The target was a tail assembly chaperone from Bifidobacteriaceae. Its site was mostly helical, with a hydrophobic surface bordered by an acidic loop.

Target sequence: MSTPKQPQDHKPKKGPRTVTVQDVTVTVDPDVFDDLDVLEMLYRIQSADEDGGDDSDALAIVPFLMRILGPSYKPAKDALRDPDTGRIPLEKVGAFLGDLMGKLAPNS

The starting binder was a nanobody of 116 residues: QVQLVESGGGLVRTGGSLRLSCAASGSIFIRPPMKWYRQAPGLQREWIATISSSGRVTYASSVEGRFTGSRENEETVYLYLNNLEPEDTAVYYCEVSYRLFKLSYWGQGTQVTVSS

A model of the two together, with the target as the first chain:
Amino acid sequence: MSTPKQPQDHKPKKGPRTVTVQDVTVTVDPDVFDDLDVLEMLYRIQSADEDGGDDSDALAIVPFLMRILGPSYKPAKDALRDPDTGRIPLEKVGAFLGDLMGKLAPNS
Amino acid sequence: QVQLVESGGGLVRTGGSLRLSCAASGSIFIRPPMKWYRQAPGLQREWIATISSSGRVTYASSVEGRFTGSRENEETVYLYLNNLEPEDTAVYYCEVSYRLFKLSYWGQGTQVTVSS
């Protein structure tokens, strides 16, 4: 018979969380999102993504990633790097971020 | 991975109305624009509306004034189809796209059939 749902799987956790996304394991402190600077970076990225958005705001992707990934930033970049070209394709970055944010959300 | 499910299609008479919905799952890090397209048999897929992250809607000239889009929340948008004509018969699709990341996600579509 299956066990009851484990409390850790259901409860929102405070403090840093380690998750694996697309075979990349990262640690993220959810408290980084309680930060006006981080919210401003997200706002700029969202505005830049709109049709006709300002591409200069898209550069906020970099400090945003640095801030939310912290020590995991370099390992995450290395894991997302294409071994044949040496590049880190933005498509892989976006897919990674989407999955990461889904795992960090309370209802996910 | 974002998954999209369209619903609300069906058979309706000329002059009738339908409400289509598109629900996204698989959370994403920013609120995306969500777009509606349709494809009639033997024709290319046609863009019909864009619902921006803020909820503003732009329309193709072919449907402006008859169709109304809206955003319910971060994951769900609607398309209200009014004064339907037989030429509106098509499979209706929604798309979530991230321009900066060159990512695009599509639903499987919902059939709208308008009879005379």

Numbering runs sequentially along each chain and follows no antibody scheme. All structures and binding outcomes here were computed predictions, not measurements.

At the start, binder Phe29 and Ile30 in CDR1 and Leu100, Phe101 and Leu103 in CDR3 lay against the target helices. Binder Lys35 and Arg99 formed salt bridges with target Asp51 and Asp55, respectively, while Ser53 in CDR2 hydrogen-bonded to target Glu50. Each trial mutated the incumbent, the best binder design so far, and was judged against it.

In trial 1, the Ile30Phe + Ser52Gly + Tyr98Leu mutations compromised predicted affinity. Binder Ile30 had rested on target Ile45, Gln46 and Asp49, whereas the other two residues only grazed the site. The variant could not be placed reliably, so its contacts offered no explanation, and the starting design stayed.

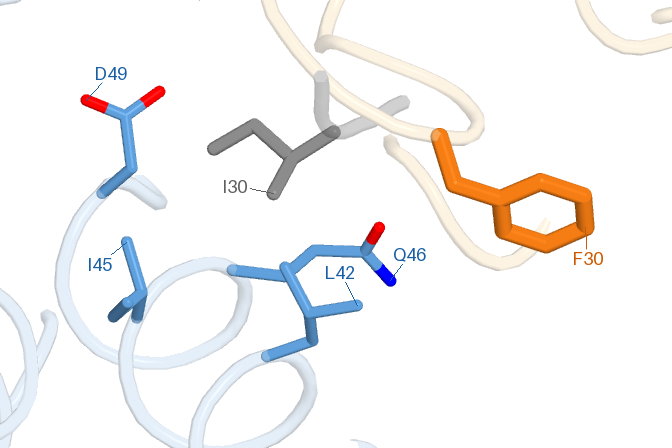
Ile30Phe, overlaid on the earlier design's pose, with the old side chain gray, the new one orange and target Leu42, Ile45, Gln46 and Asp49 blue. In every panel, a dashed line is a polar contact in that particular model; the text goes by what most predictions agree on, which may be fewer bonds.

In trial 2, the effect of Arg31Gln + Arg99Lys + Lys102Leu on modeled binding was strongly detrimental. Besides its salt bridge, binder Arg99 had hydrogen-bonded to the backbone of target Ala48 and Glu50. Lysine keeps the charge but lacks the branched guanidinium, a plausible cost, although no dependable complex emerged to show it.

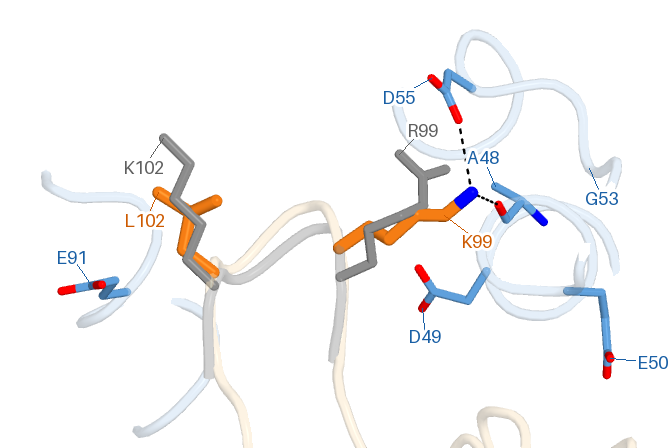
Arg99Lys and Lys102Leu with target Ala48, Asp49, Glu50, Asp55 and Glu91.

Once Ile28Leu + Phe29Leu + Phe101Leu was introduced in trial 3, the nanobody became a far weaker predicted binder. Its Phe29 had covered the target helix from Gly94 to Met101, and its Phe101 had met target Ile61, Leu90, Val93 and Gly94. Losing both rings may have left that surface underfilled, but the new binding geometry was uncertain.

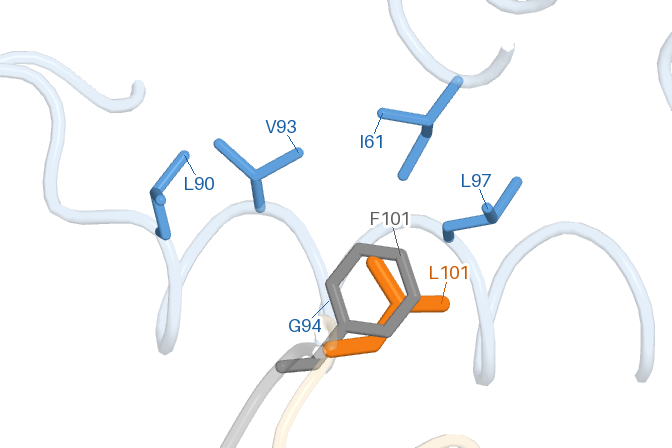
Phe101Leu with target Ile61, Leu90, Val93, Gly94 and Leu97.

The Ser27His + Ser53Asn + Arg99Asp mutations of trial 4 severely compromised predicted affinity. No trustworthy placement was found. Aspartate at binder position 99 would put a negative charge beside target Asp49 and Asp55, and replacing binder Ser53 may also have disturbed its bonds to target Glu50.

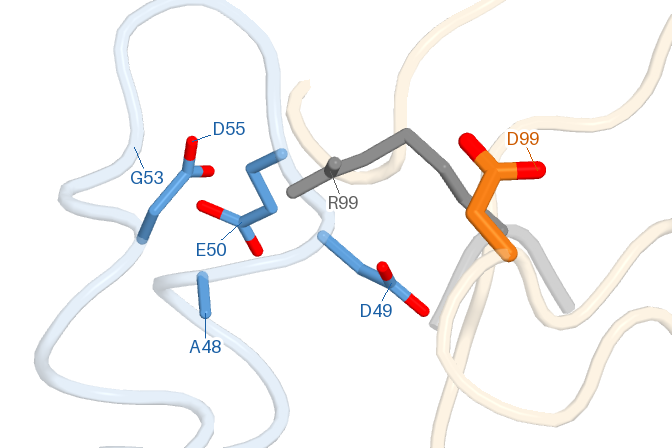
Arg99Asp with target Ala48, Asp49, Glu50 and Asp55.

In trial 5, the effect of Ile30Phe + Ser52Thr + Val57Thr on computed binding was roughly neutral. Binder Phe30 kept target Ile45 and traded Gln46 and Asp49 for Leu42, Ile61, Phe64 and Leu97. Binder Ser27 gained a hydrogen bond to target Gly98, but binder Arg31 lost its bond to target Gln46, and binder Leu100 lost some packing. Gains and losses apparently canceled, and the mutations were not kept.

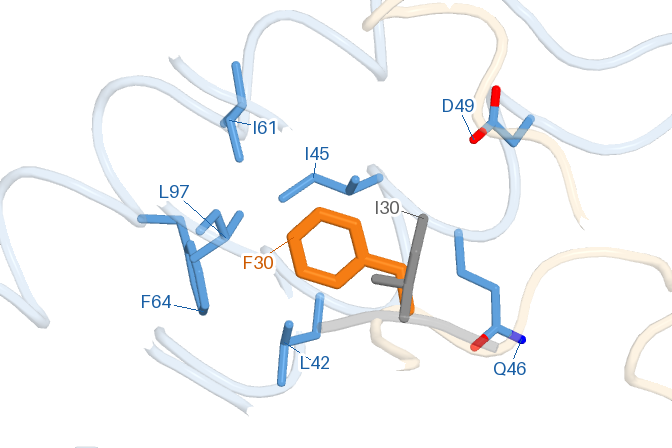
Ile30Phe with target Leu42, Ile45, Ile61, Phe64 and Leu97.

With Ser54Pro + Tyr98Ser + Leu100Arg in trial 6, the nanobody was predicted to bind much more weakly. Its Leu100 had nestled against target Ala48, Asp49 and Ala58. A long, charged arginine probably suited that niche poorly despite the acids nearby, though the model settled on no clear arrangement.

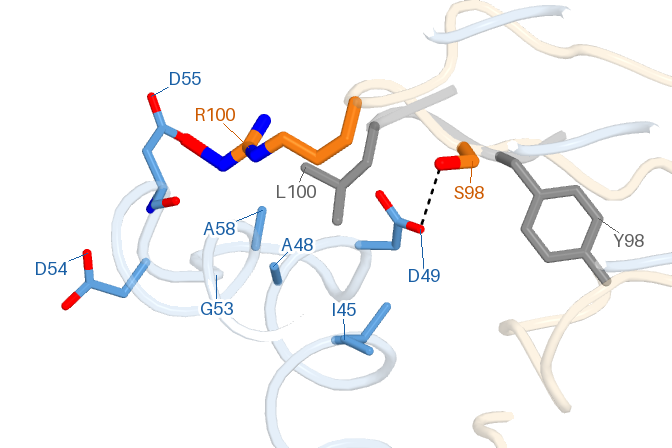
Leu100Arg and Tyr98Ser with target Ala48, Asp49, Asp55 and Ala58.

In trial 7, the Phe29Ile + Pro33Met + Leu100Val mutations boosted predicted affinity, and all three entered the incumbent. Binder Ile29 kept target Met101 and shifted onto Leu42 and Phe64, while binder Met33 leaned on target Asp51. Binder Val100 retained leucine's contacts and added target Ile61. A better hydrophobic fit may have outweighed the losses, which included the salt bridge from binder Lys35, but no single mutation could be credited.

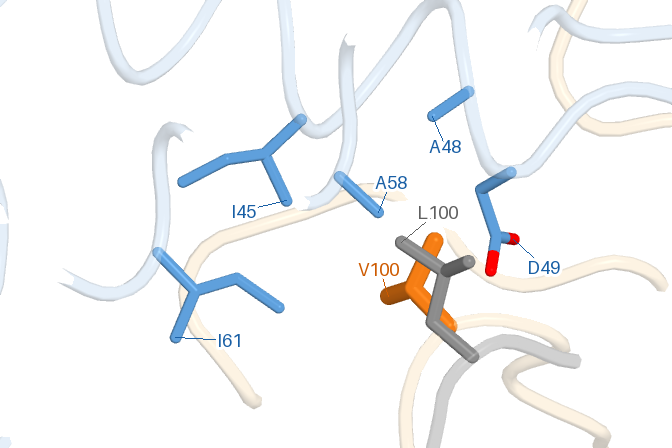
Leu100Val with target Ile45, Ala48, Asp49, Ala58 and Ile61.

The predicted effect of Ile30Thr + Ser53Thr + Leu103Phe on binding in trial 8 was highly unfavorable. Threonine made binder position 30 smaller and more polar where it had met target Ile45. A ring replacing binder Leu103 may have crowded target Glu91 and Gly94. Without a credible complex, both explanations remained conjecture.

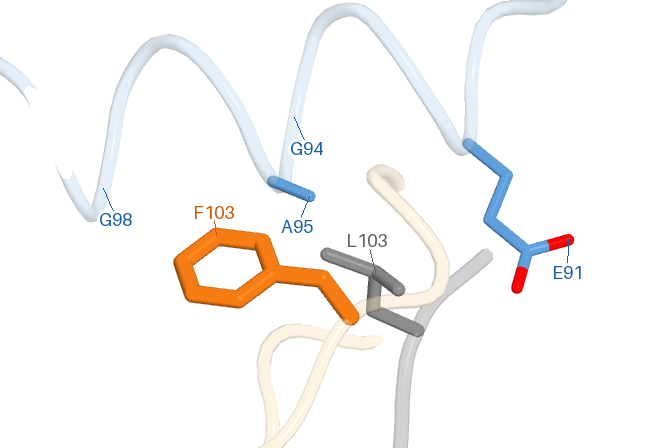
Leu103Phe with target Glu91, Gly94, Ala95 and Gly98.

In trial 9, the Ser52Val + Ser54Gly + Tyr105His mutations sharply reduced predicted affinity. Binder Ser54 and Tyr105 had only brushed target Glu50 and Ala95, respectively, and binder Ser52 had no steady partner. Such marginal contacts did not explain the loss, or why the variant could not be positioned with confidence.

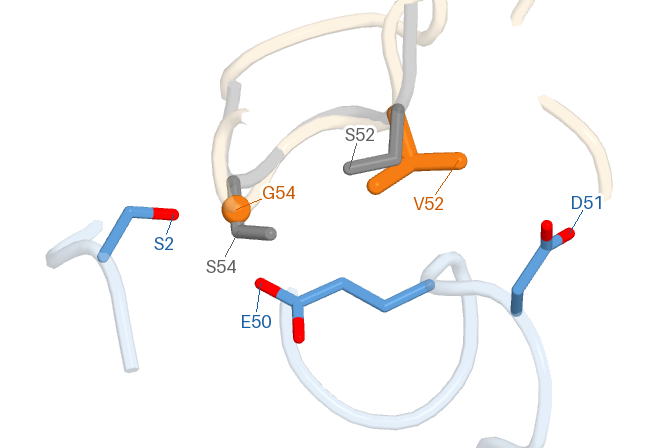
Ser52Val and Ser54Gly with target Ser2, Glu50 and Asp51.

In trial 10, the effect of Arg31Ile + Ser54Arg + Ser97Val on modeled binding was favorable, and this variant became the incumbent. Binder Ile31 preserved the hydrogen bond to target Gln46, which came from the binder's backbone. Binder Arg54 and Val97 only skimmed the target, but binder Ile28 gained packing against target Leu97. That packing, or the positive charge near target Glu50, may have helped, though the contributions were not separated.

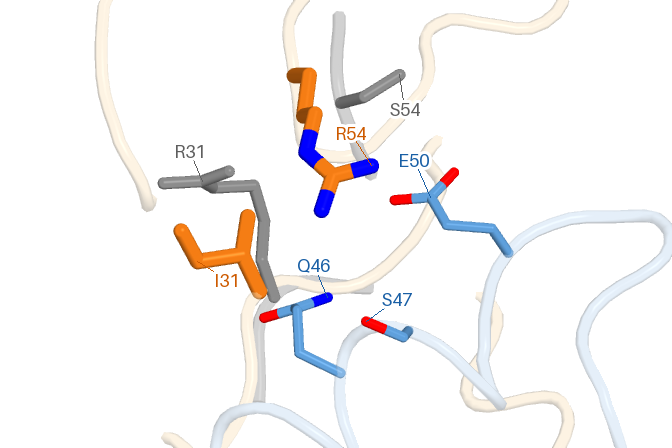
Arg31Ile and Ser54Arg with target Gln46, Ser47 and Glu50.

Once Pro32Glu + Tyr98Arg + Phe101Leu was introduced in trial 11, the nanobody became a far weaker predicted binder. Its Phe101 had sat among target Ile61, Val93, Gly94 and Leu97. Leucine may have filled that space poorly, and the new glutamate risked repulsion from target Asp49, but the variant's orientation was unresolved.

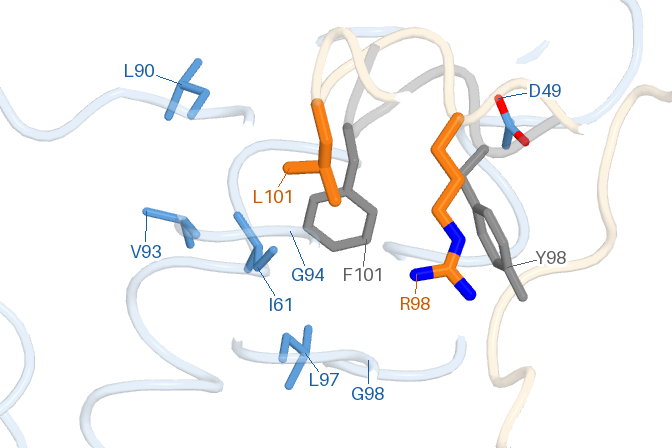
Phe101Leu and Tyr98Arg with target Asp49, Ile61, Val93, Gly94 and Leu97.

The Ser52Ala + Arg54Thr + Tyr98Gln mutations of trial 12 greatly compromised computed affinity. All three positions touched the target only lightly, before and after. Farther away, binder Ile28 lost target Gly94 and binder Ile29 lost target Phe64, suggesting an indirect effect on how CDR1 was seated.

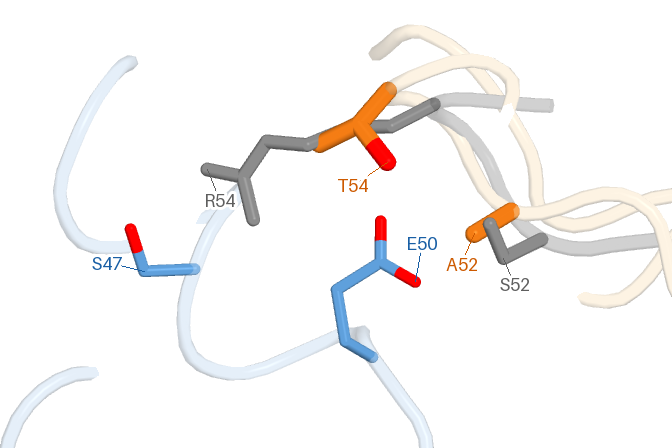
Arg54Thr and Ser52Ala with target Ser47 and Glu50.

In trial 13, the effect of Ile30His + Val100Ile + Leu103Val on predicted binding was very damaging. Binder His30 gained a hydrogen bond to target Asp49 but left Ile45. Binder Ile100 picked up target Ile45 while giving up Ala58 and Ile61, and binder Val103 no longer reached target Gly94. The added polar contact seemingly could not repay the lost packing.

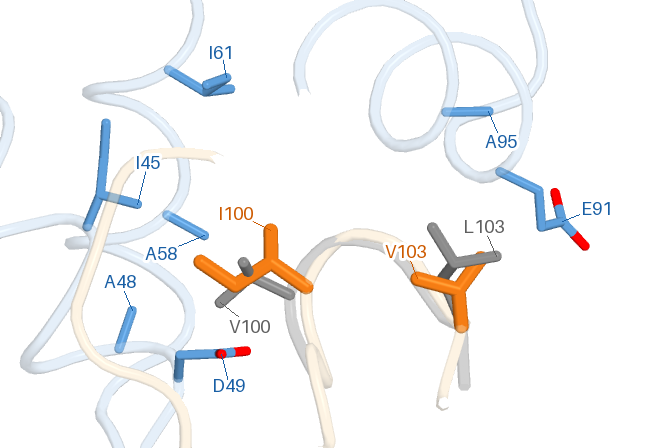
Val100Ile and Leu103Val with target Ile45, Ala58, Ile61 and Glu91.

With Ile28Leu + Ser53Tyr + Tyr98Gln in trial 14, the nanobody became a weaker binder in the model. Its Ile28 had lain on target Gly94, Leu97 and Gly98, whereas leucine found no stable contact. Binder Tyr53 rested against target Gln46 and Glu50 without serine's hydrogen bonds. Either loss could have contributed.

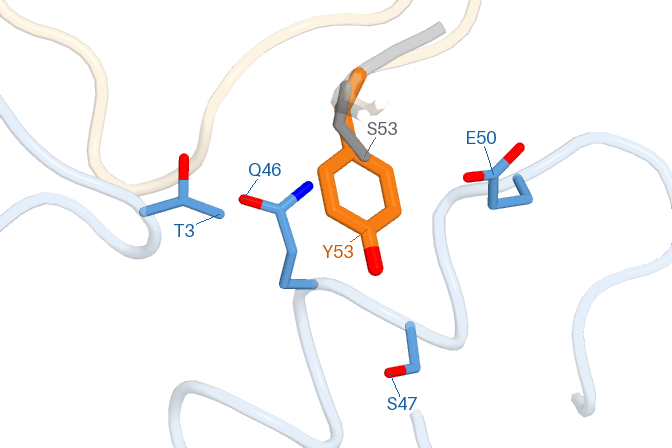
Ser53Tyr with target Gln46, Ser47 and Glu50.

In trial 15, the Ser27Ile + Ile28Asn + Phe101Gln mutations cut predicted affinity steeply. Binder Gln101 kept target Gly94 and Leu97 but lost Ile61 and Val93, and binder Asn28 moved to target Met101. Binder Ile29 and Ile30 also shed contacts. Polar amides were probably poor substitutes on this hydrophobic surface.

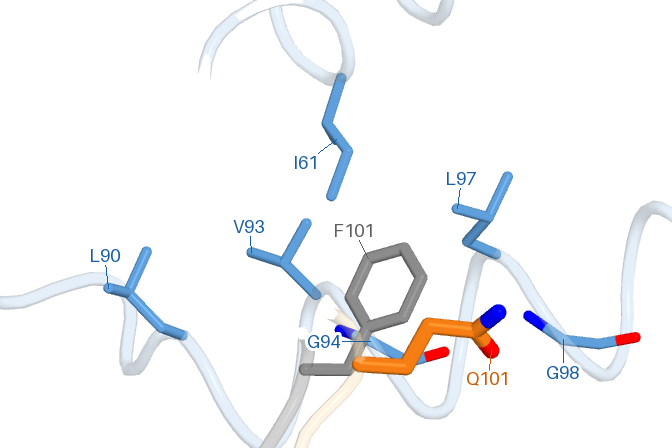
Phe101Gln with target Ile61, Val93, Gly94 and Leu97.

The computed effect of Ile30Glu + Met33Leu + Lys102His on binding in trial 16 was strongly detrimental. Binder Glu30 merely grazed target Gln46, where isoleucine had packed against Ile45, Gln46 and Asp49. The other two positions kept their contacts, so the likeliest cause was a carboxylate facing a patch both hydrophobic and acidic.

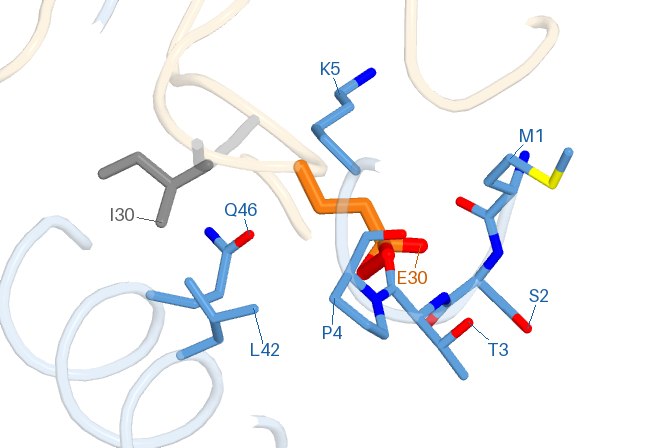
Ile30Glu with target Met1 through Lys5, Leu42 and Gln46.

Once Arg99Lys + Val100Leu + Phe101Gly was introduced in trial 17, the nanobody was expected to bind far less tightly. No convincing complex was obtained. CDR3 had lost both the guanidinium that engaged the target's acidic loop and the ring that lay between its helices, probably weakening two anchors at once.

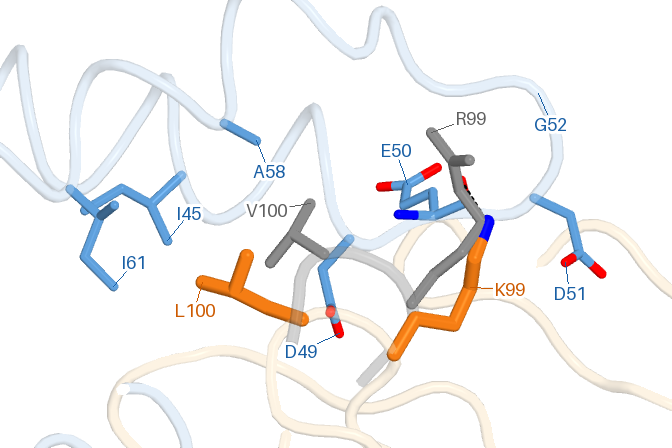
Arg99Lys and Val100Leu with target Ile45, Asp49, Glu50, Ala58 and Ile61.

In trial 18, the Ser27Asn + Phe101Tyr + Tyr105Glu mutations heavily compromised predicted affinity. Binder Tyr101 lost target Val93 and the backbone hydrogen bond to target Glu91, while binder Val100 lost target Ile61 and binder Ile28 lost target Gly94. The added hydroxyl may have been hard to accommodate, although the other mutations could share the blame.

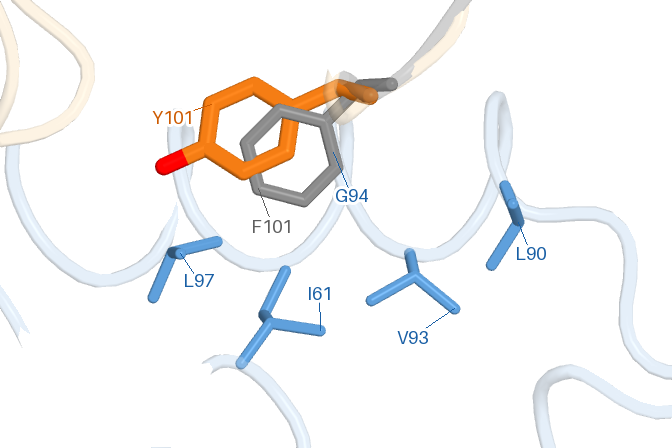
Phe101Tyr with target Ile61, Leu90, Val93, Gly94 and Leu97.

In trial 19, the effect of Ile31Leu + Arg99Glu + Leu103Ile on modeled binding was severely detrimental. Binder Glu99 retained only its backbone bond to target Asp49, losing the salt bridge and the side-chain hydrogen bonds. Binder Ile103 exchanged target Gly94 for Ala95, and binder Met33 slipped off target Asp51. Charge reversal beside the acidic loop was the most plausible cause.

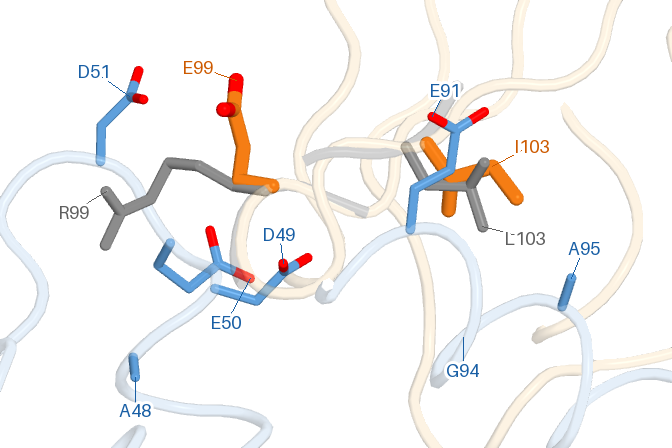
Arg99Glu and Leu103Ile with target Asp49, Glu50, Glu91, Gly94 and Ala95.

The best design overall came from trial 10 and carried Phe29Ile + Arg31Ile + Pro33Met + Ser54Arg + Ser97Val + Leu100Val. It was predicted to bind far better than the start, with moderate confidence in its modeled interface.

Final sequence: QVQLVESGGGLVRTGGSLRLSCAASGSIIIIPMMKWYRQAPGLQREWIATISSRGRVTYASSVEGRFTGSRENEETVYLYLNNLEPEDTAVYYCEVVYRVFKLSYWGQGTQVTVSS

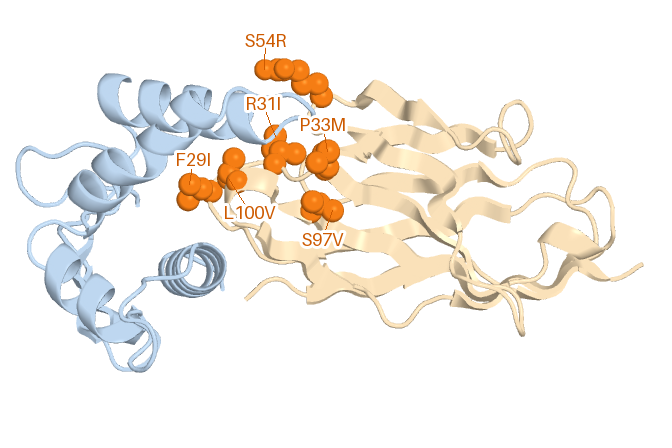
The final complex, with the target pale blue, the binder pale orange and side chains that differ from the start as orange spheres.

Because mutations always came in groups, preferences at single positions were inferences. For the target's helical face around Leu42, Ile45, Ile61, Phe64 and Leu97, the predictions favored hydrophobic binder side chains: isoleucines at 28 to 30, a compact valine at 100, phenylalanine at 101 and leucine at 103. At the acidic edge, they favored binder Arg99 bonding to target Asp55 and the nearby backbone, a small hydroxyl at binder position 53 for target Gln46 and Glu50, and binder Met33 against target Asp51.

In the binder, the predictions disfavored polar or charged residues at 30, arginine at 100, and every replacement tried for Ser53, Arg99, Phe101 and Leu103, even conservative ones. Variants lacking binder Tyr98 also consistently fared worse, which its slight contact did not explain. Above all, they favored closely fitted nonpolar side chains on the helices and an arginine, with no added acid, facing the loop.